The starting design is a 116-residue nanobody modelled against a CUB domain of the cubilin homolog from Drosophila melanogaster.

Target sequence: DSGRIRLSASGDEQFISSPYYPHLPHPHSECIWIVEAPPEHRIMLHFQGAFDMLDATGEPEECQREFVLINDGSTELRPEIGRYCGNRKPDTIYSTGNQMRIRYFTDVSEPHMGFNASLSVA

Starting nanobody: QVQLVESGGGLVQPRGSLRLSCAASGFEFPIYLMSWYRQAPGKEREMVSTISYNGRSINYSDSVKGRFTISRDNAKNTVYLHMNSLKPEDTAVYYCNAVSARDSPWGQGTQVTVSS

Folding the sequences together gives this model.
């Protein structure tokens, strides 16, 4: 589910996933997570398990129909760290500061499995 | 406490128009995809339309495409459904909902009745 996630300085993990993972989400789904770590800490996003989204390799603008988008900060106006789709699990991602925004989106009638990931202080 | 309050329904003649509103509170509305659903007597609730958090991705069921328009105002935490060219088969209770993996509560809905 969408929402705000506050990470502990202790390093305890919190988990996010596409809806119903590892089962299929409903068509036209969207989740937005705004992640906040304590001041002076960074955020580690680690994908685990199967990663499975519509592959748009070869299109002029990749990963537009089904994707995970990560911004380095709490808003969509902050720099994009990456936008991912297809079936290759992304490498572990680190924010530069204590905030990260993660958007899962699918605009297809037959969505793929999606993703599962952990969040912790880096 | 999450609340969704639908309004704007009523009795309308065929080919008429109505504008439904859904006021949301108790959650961070601007980061949620919102949907309209409807439920006619004796039928299952069905999706009518969805709108992404920023309003840029919009979907309609085939039965309403071209007649209904969804929009949202994130400053007012409100989603709208403009219904044009109404037909008797559009008669239903209309609900908004925040689409997610976990259930959002349902509101009371707003009754739309299209007389024949």
């Amino acid at each position: 589910d969408s929402g705000r996630i506050r990470l502990s300085a202790s390093g305890d993990e919190q988990f996010i996933s596409s809806p119903y993972y590892p089962h299929l989400p409903h068509p036209h789904s969207e989740c937005i997570w705004i992640v906040e770590a304590p001041p002076e800490h960074r955020i580690m996003l680690h994908f685990q398990g199967a990663f499975d989204m519509l592959d748009a390799t070869g299109e002029p603008e990749e990963c537009q129909r089904e994707f995970v988008l990560i911004n380095d900060g709490s808003t969509e106006l902050r720099p994009e760290i990456g936008r991912y789709c297809g079936n290759r699990k992304p490498d572990t991602i680190y924010s530069t500061g204590n905030q990260m925004r993660i958007r899962y989106f699918t605009d297809v009638s037959e969505p793929h499995m999606g993703f599962n990931a952990s969040l912790s202080v880096a | 406490q999450v609340q969704l309050v639908e309004s704007g329904g009523g009795l309308v003649q065929p080919r008429g128009s109505l504008r439904l509103s859904c006021a949301a509170s108790g959650f961070e509305f601007p980061i949620y995809l919102m949907s309209w659903y409807r439920q006619a007597p004796g039928k299952e609730r069905e999706m009518v339309s969805t709108i992404s958090y920023n309003g840029r991705s919009i979907n309609y069921s085939d039965s309403v495409k071209g007649r209904f328009t969804i929009s949202r105002d994130n400053a007012k935490n409100t989603v709208y459904l403009h219904m044009n060219s109404l037909k008797p088969e559009d008669t239903a209770v209309y609900y908004c909902n925040a689409v997610s993996a976990r259930d959002s509560p349902w509101g009371q809905g707003t009754q739309v009745t299209v007389s024949s």

All structures here are predicted, and every effect on binding is a computational judgement of the modelled interface, not a measurement. Residues are numbered sequentially along each chain, without an antibody numbering scheme.

All three binding loops meet the target. In CDR1, Glu28 forms a salt bridge with target Arg4, Ile31 rests against target Ser2, Gly3 and Ile32, Tyr32 hydrogen-bonds to the backbone of target Ser2, and Leu33 lies against target Glu30. In CDR2, Tyr53 sits among target Glu30, Ile32, Glu76 and Arg103, hydrogen-bonding to Glu76 and, through its own backbone, to Glu30. Binder Ser57 leans on target Phe105, and Asn59 hydrogen-bonds to target His28 and Asp107. In CDR3, the backbone of Arg102 hydrogen-bonds to target Asp1.

## Candidate 1

The binder's Ile31, which lies against target Ser2, Gly3 and Ile32, is mutated to Tyr, along with Ser52 to Glu and Ala101 to Phe. Ser52 only grazes target Glu30 and Phe105, as Ala101 does Asp1. Computed binding falls sharply, and the starting design remains the running best. No reliable pose emerges, although crowding by larger side chains and repulsion between Glu52 and target Glu30 are plausible causes.

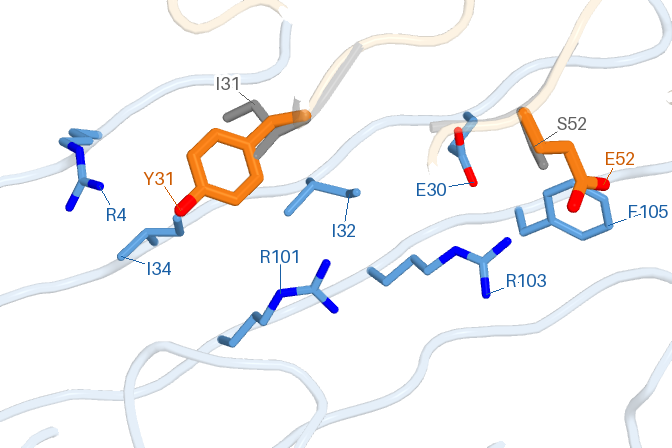
Ile31 to Tyr and Ser52 to Glu are overlaid on the earlier pose, with old side chains gray, new ones orange and target residues, including Glu30, Ile32 and Phe105, blue. Here and below, any dashes link polar atoms that lie close in one sampled model; a bond that most other predictions lack is treated as absent in the text.

## Candidate 2

Ile31 to Phe, Tyr53 to Gln and Asn59 to Tyr alter residues that contact target Ile32, Glu30 and His28, respectively. The result is expected to be a much weaker binder. Its placement is uncertain; the new rings may fit poorly, but no single mutation can be blamed.

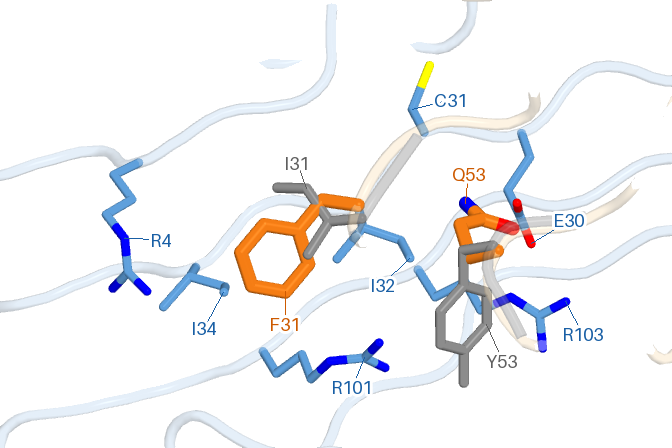
Tyr53 to Gln and Ile31 to Phe are superimposed on the earlier pose near target Glu30, Ile32 and Arg103.

## Candidate 3

Ser52 to Gly and Val99 to Tyr change light contacts, the former with target Glu30 and Phe105 and the latter with His28, while Tyr53 to Leu replaces the partner of target Glu76. The calculation strongly disfavors the combination. Without a dependable pose, altered CDR2 flexibility and added CDR3 bulk remain conjectures.

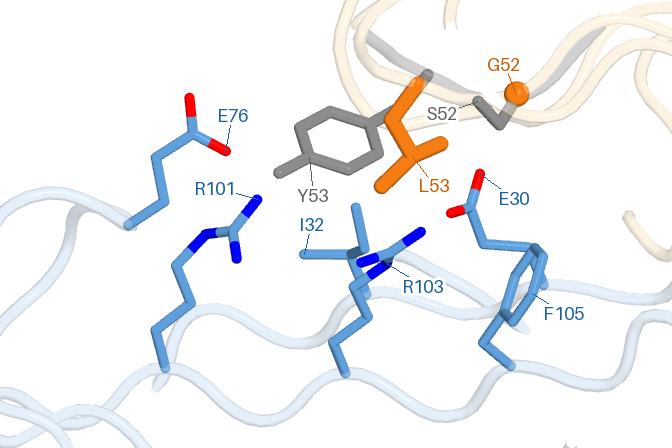
Tyr53 to Leu and Ser52 to Gly are laid onto the earlier pose beside target Glu30, Glu76 and Phe105.

## Candidate 4

Leu33 to Val and Ser52 to Leu, both next to target Glu30, accompany Asn59 to Leu at the contact with target His28 and Asp107. The modelled interaction gets far weaker, and its geometry is unresolved. A leucine side chain cannot reproduce asparagine's hydrogen bonds, which may contribute.

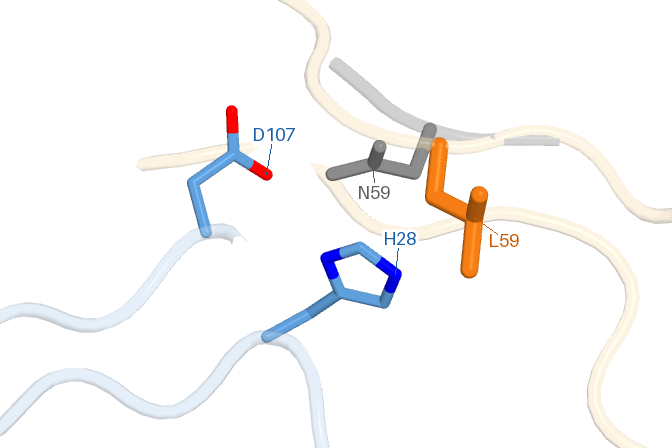
Asn59 to Leu is overlaid on the earlier pose with target His28 and Asp107.

## Candidate 5

The mutations are Ile31 to Asn, Leu33 to Phe and Ala101 to Met, at positions touching target Ile32, Glu30 and, faintly, Asp1. Computed binding drops steeply. New contacts cannot be assigned, though polar asparagine may be a poor neighbour for the hydrophobic target Ile32.

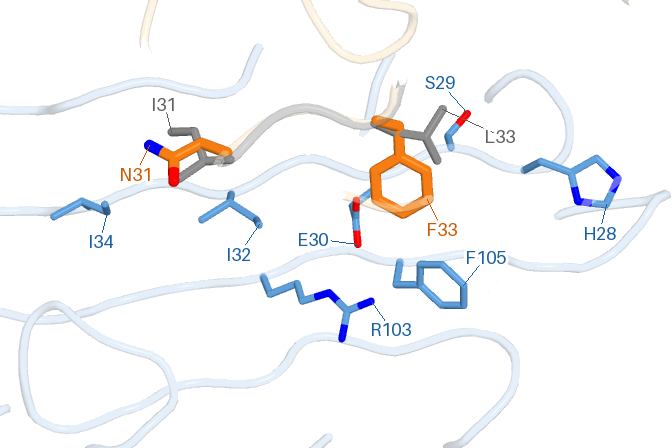
Leu33 to Phe and Ile31 to Asn are placed on the earlier pose near target Glu30 and Ile32.

## Candidate 6

Glu28 to Asp, Tyr32 to Thr and Asn59 to Ser shorten the partners of target Arg4, Ser2 and His28, respectively. This set is heavily disfavored by the calculation and yields no trustworthy pose. Shortening several side chains together may leave some polar groups out of reach.

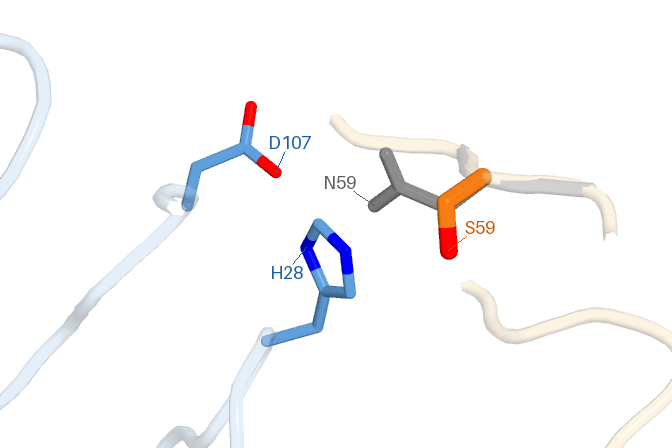
Asn59 to Ser is superimposed on the earlier pose beside target His28 and Asp107.

## Candidate 7

Arg102 to Tyr changes only the CDR3 residue whose backbone bonds to target Asp1. The modelled interaction becomes much weaker, with no well-defined arrangement. Tyrosine could make the same backbone bond, so arginine's side chain probably matters, perhaps by attracting the acidic Asp1 or shaping the loop.

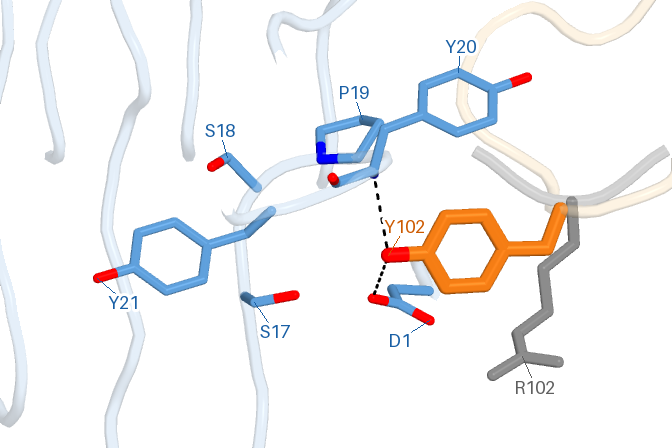
Arg102 to Tyr is shown with target Asp1, Pro19, Tyr20 and Tyr21.

## Candidate 8

Ile31 to Val, Tyr32 to Asp and Leu33 to Phe rewrite the CDR1 stretch covering target Ser2, Gly3, Glu30 and Ile32. A far weaker binder is expected. The prediction cannot place it securely, and lost aromatic packing on target Ser2 is only one possible cause.

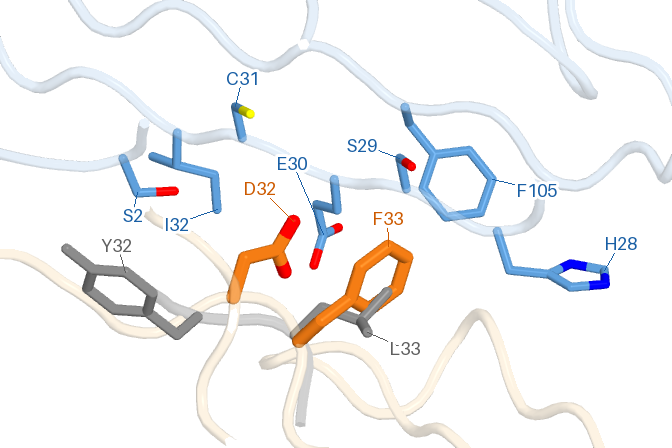
Leu33 to Phe and Tyr32 to Asp are overlaid on the earlier pose near target Ser2, Ser29 and Glu30.

## Candidate 9

Ile31 to Asn and Leu33 to Met replace residues resting on target Ile32 and Glu30, and Arg102 to Lys changes the partner of target Asp1. Computed binding goes down markedly, leaving no credible pose. Keeping a positive charge at position 102 is evidently not enough in this combination.

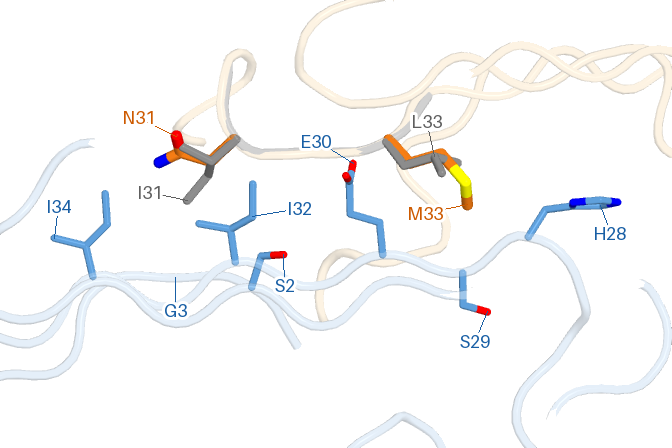
Leu33 to Met and Ile31 to Asn are laid onto the earlier pose by target Gly3, Glu30 and Ile32.

## Candidate 10

Tyr53 to Asp, at the contact with target Glu30 and Glu76, is combined with Ser57 to Ile against target Phe105 and Ala101 to Met near target Asp1. The calculation disfavors it by a wide margin. The geometry is uncertain, but a carboxylate at position 53 could be repelled by the nearby glutamates.

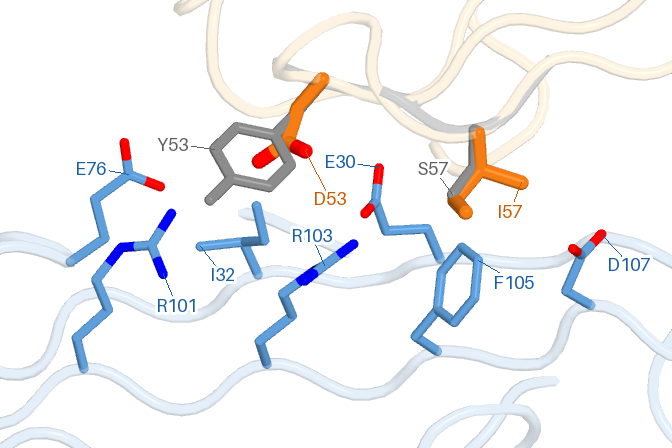
Tyr53 to Asp and Ser57 to Ile are placed on the earlier pose with target Glu30, Glu76 and Phe105.

## Candidate 11

Ile31 to Val and Tyr53 to Asn trim residues that both touch target Ile32, while Asn59 to Thr alters the link to target His28 and Asp107. The modelled interaction weakens greatly. There are no reliable contacts to explain why.

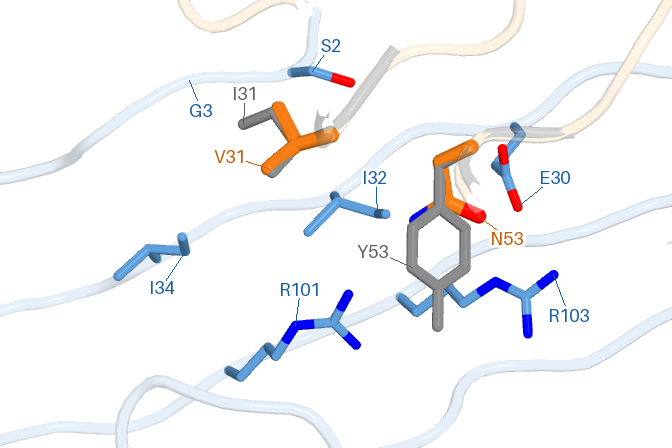
Tyr53 to Asn and Ile31 to Val are superimposed on the earlier pose around target Glu30, Ile32 and Arg103.

## Candidate 12

Leu33 to Arg puts a positive charge where leucine lies against target Glu30. Computed binding is far lower, and no convincing pose is found. Arginine may be too long, or too costly to bury here; a nearby acid does not guarantee a useful salt bridge.

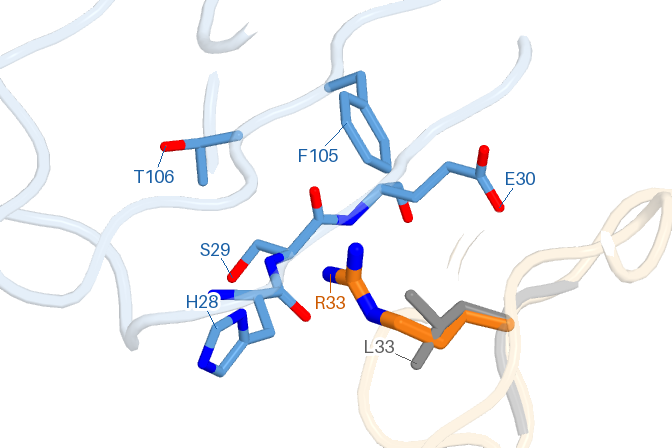
Leu33 to Arg is overlaid on the earlier pose beside target His28, Ser29 and Glu30.

## Candidate 13

Ile31 to Leu reshapes the contact with target Ser2, Gly3 and Ile32, while Thr50 to Glu and Ser52 to His enlarge residues that skim target His28 and Glu30, respectively. This candidate is expected to bind much more weakly, so the starting design is still the running best. The pose is unresolved, but the lightly touching positions may have little spare room.

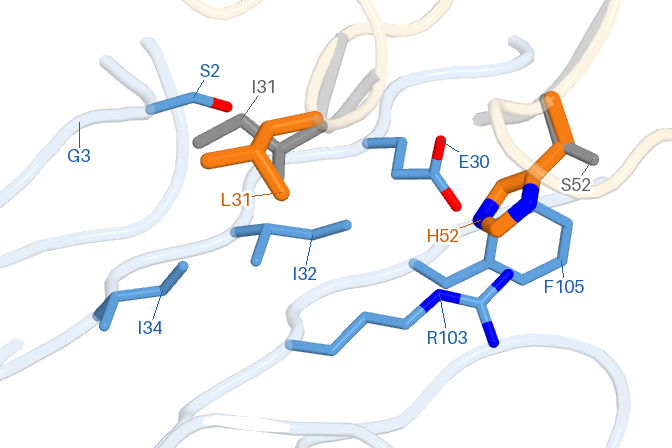
Ile31 to Leu and Ser52 to His are laid onto the earlier pose near target Glu30, Ile32 and Phe105.

## Candidate 14

Tyr53 to Ser removes the ring that lies against target Glu30, Ile32, Glu76 and Arg103. Computed binding goes up, and this becomes the running best.

Ser53 keeps the backbone hydrogen bond to target Glu30 and adds a side-chain bond to the same residue, while binder Leu33 gains contact with target Ser29. The short hydroxyl side chain may let the nanobody settle more closely around Glu30, outweighing the lost packing and Glu76 bond. Earlier replacements of Tyr53 all came with other mutations, so they were no proof that the ring is needed.

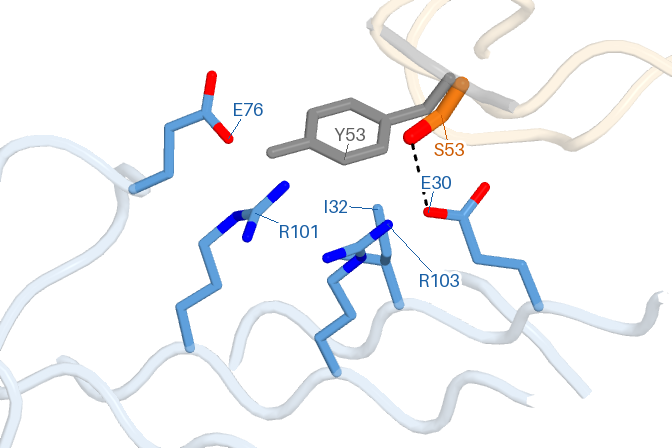
Tyr53 to Ser is shown with target Glu30, Ile32, Glu76 and Arg103.

## Candidate 15

With Ser53 carried forward, Ser100 to Asn changes a CDR3 residue that hydrogen-bonds to target Asp1 in the running best. The modelled interaction gets weaker, and the candidate is set aside. Asn100 bonds instead to the backbone of target Glu30 and touches Cys31, while binder Leu33 loses contact with target Ser29. The gains apparently do not repay the losses in this setting.

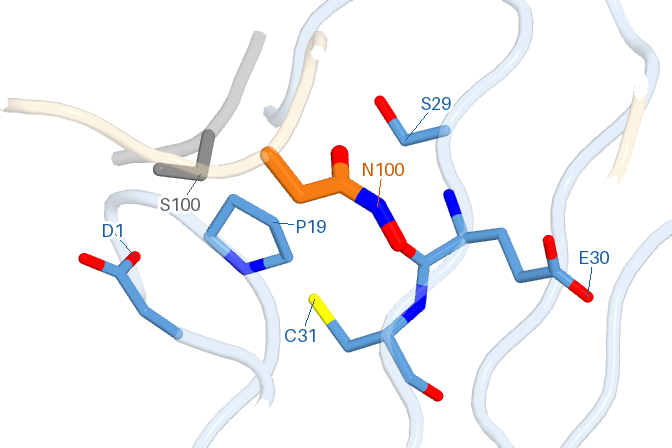
Ser100 to Asn is shown with target Asp1, Ser29, Glu30 and Cys31.

## Candidate 16

Glu28 to Lys reverses the charge facing target Arg4, Ile31 to Phe enlarges the residue on target Ile32, and Leu33 to Asn changes the contact with target Ser29 and Glu30. The calculation strongly disfavors this set. No pose can be trusted, though repulsion between Lys28 and target Arg4 is a likely contributor.

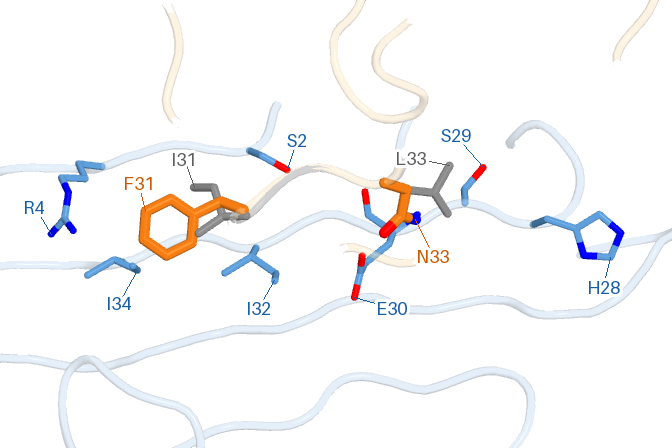
Ile31 to Phe and Leu33 to Asn are overlaid on the earlier pose near target Ser29, Glu30 and Ile32.

## Candidate 17

Ser52 to Gly removes a side chain that only brushes target Glu30 and Phe105. Computed binding falls a long way, and the placement becomes uncertain. Such light contacts do not explain the loss; glycine may loosen the CDR2 turn that presents Ser53.

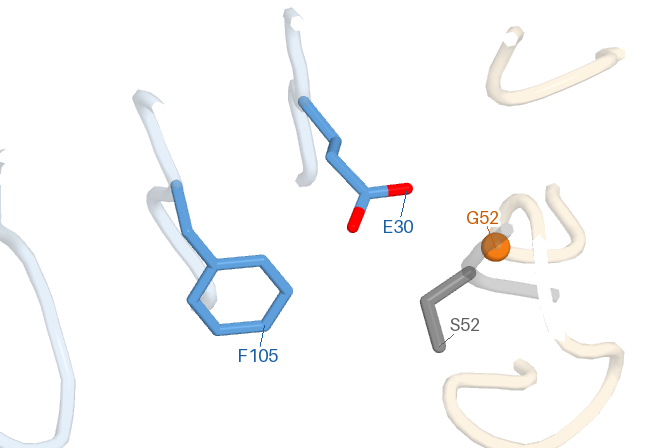
Ser52 to Gly is shown beside target Glu30 and Phe105.

## Candidate 18

Glu28 to Asp shortens the partner of target Arg4, Leu33 to Gln changes the residue lying on target Ser29 and Glu30, and Ser100 to Asn replaces the hydroxyl bonded to target Asp1. The modelled interaction gets stronger, and all three mutations join Ser53 in the running best.

Asp28 retains the salt bridge. Gln33 preserves leucine's packing and adds hydrogen bonds to the backbone of target His28 and Glu30. Asn100 bonds to the backbone of target Glu30, rests against Pro19 and Cys31, and makes a backbone-to-backbone bond with Ser2. Binder Asn59 loses its bond to target Asp107.

Amides can both donate and accept hydrogen bonds, which may suit this accessible stretch of target backbone. Since Asn100 alone is disfavored, its companions either change its effect or outweigh its cost, and no one mutation can take the credit.

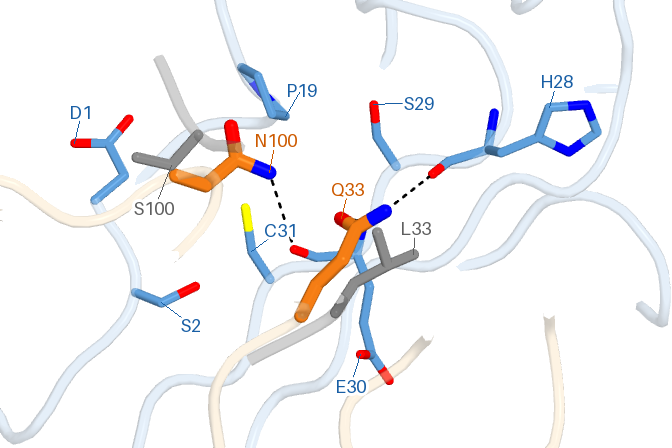
Ser100 to Asn and Leu33 to Gln are shown with target Ser2, Pro19, His28, Glu30 and Cys31.

## Candidate 19

Asp28 to Ser removes the carboxylate paired with target Arg4. The result is expected to be a much weaker binder, and the running best keeps Asp28. Although no dependable pose is obtained, this isolated change suggests that the charge pair helps anchor CDR1.

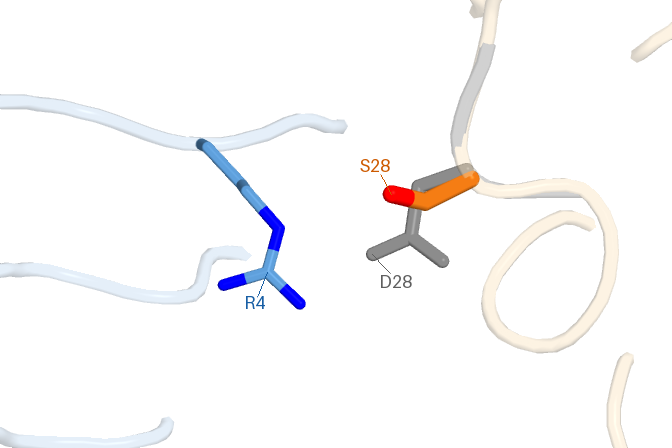
Asp28 to Ser is superimposed on the earlier pose next to target Arg4.

## The resulting design and the target's preferences

The best design overall is candidate 18, which differs from the start by Glu28 to Asp, Leu33 to Gln, Tyr53 to Ser and Ser100 to Asn. Its computed binding is far stronger than that of the starting design, although the interface is predicted with only moderate confidence.

Final nanobody: QVQLVESGGGLVQPRGSLRLSCAASGFDFPIYQMSWYRQAPGKEREMVSTISSNGRSINYSDSVKGRFTISRDNAKNTVYLHMNSLKPEDTAVYYCNAVNARDSPWGQGTQVTVSS

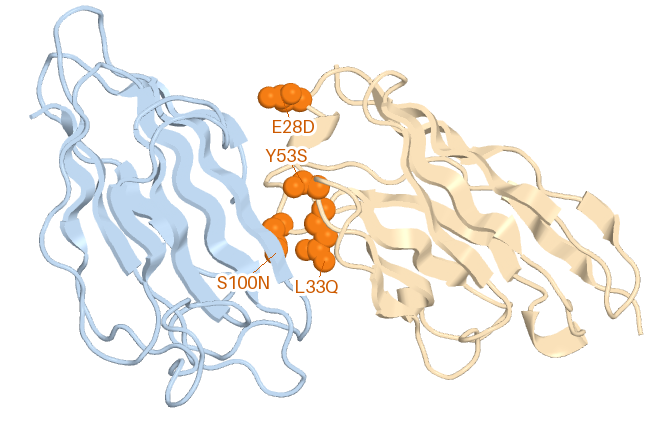
The whole final complex is shown with the target pale blue, the binder pale orange and the side chains that differ from the start as orange spheres.

The predictions favor a binder that hydrogen-bonds along target His28 to Glu30 while holding the target's N-terminal segment. At the centre, they prefer a small hydroxyl side chain at binder position 53 for target Glu30, and glutamine at 33 together with asparagine at 100 for the target backbone. Position 28 is best kept acidic, opposite target Arg4. The remaining contacts come from hydrophobic Ile31 on target Gly3 and Ile32, aromatic Tyr32 on target Ser2, small Ser57 on target Phe105 and polar Asn59 on target His28, although none of these positions is tested alone.

Single mutations argue against arginine at 33, glycine at 52, tyrosine in place of Arg102, serine at 28, and asparagine at 100 without its accompanying changes. With less certainty, because the evidence comes from combinations, the predictions also disfavor bulky residues at 31 and 52 and acidic residues at 52 or 53, facing target Glu30.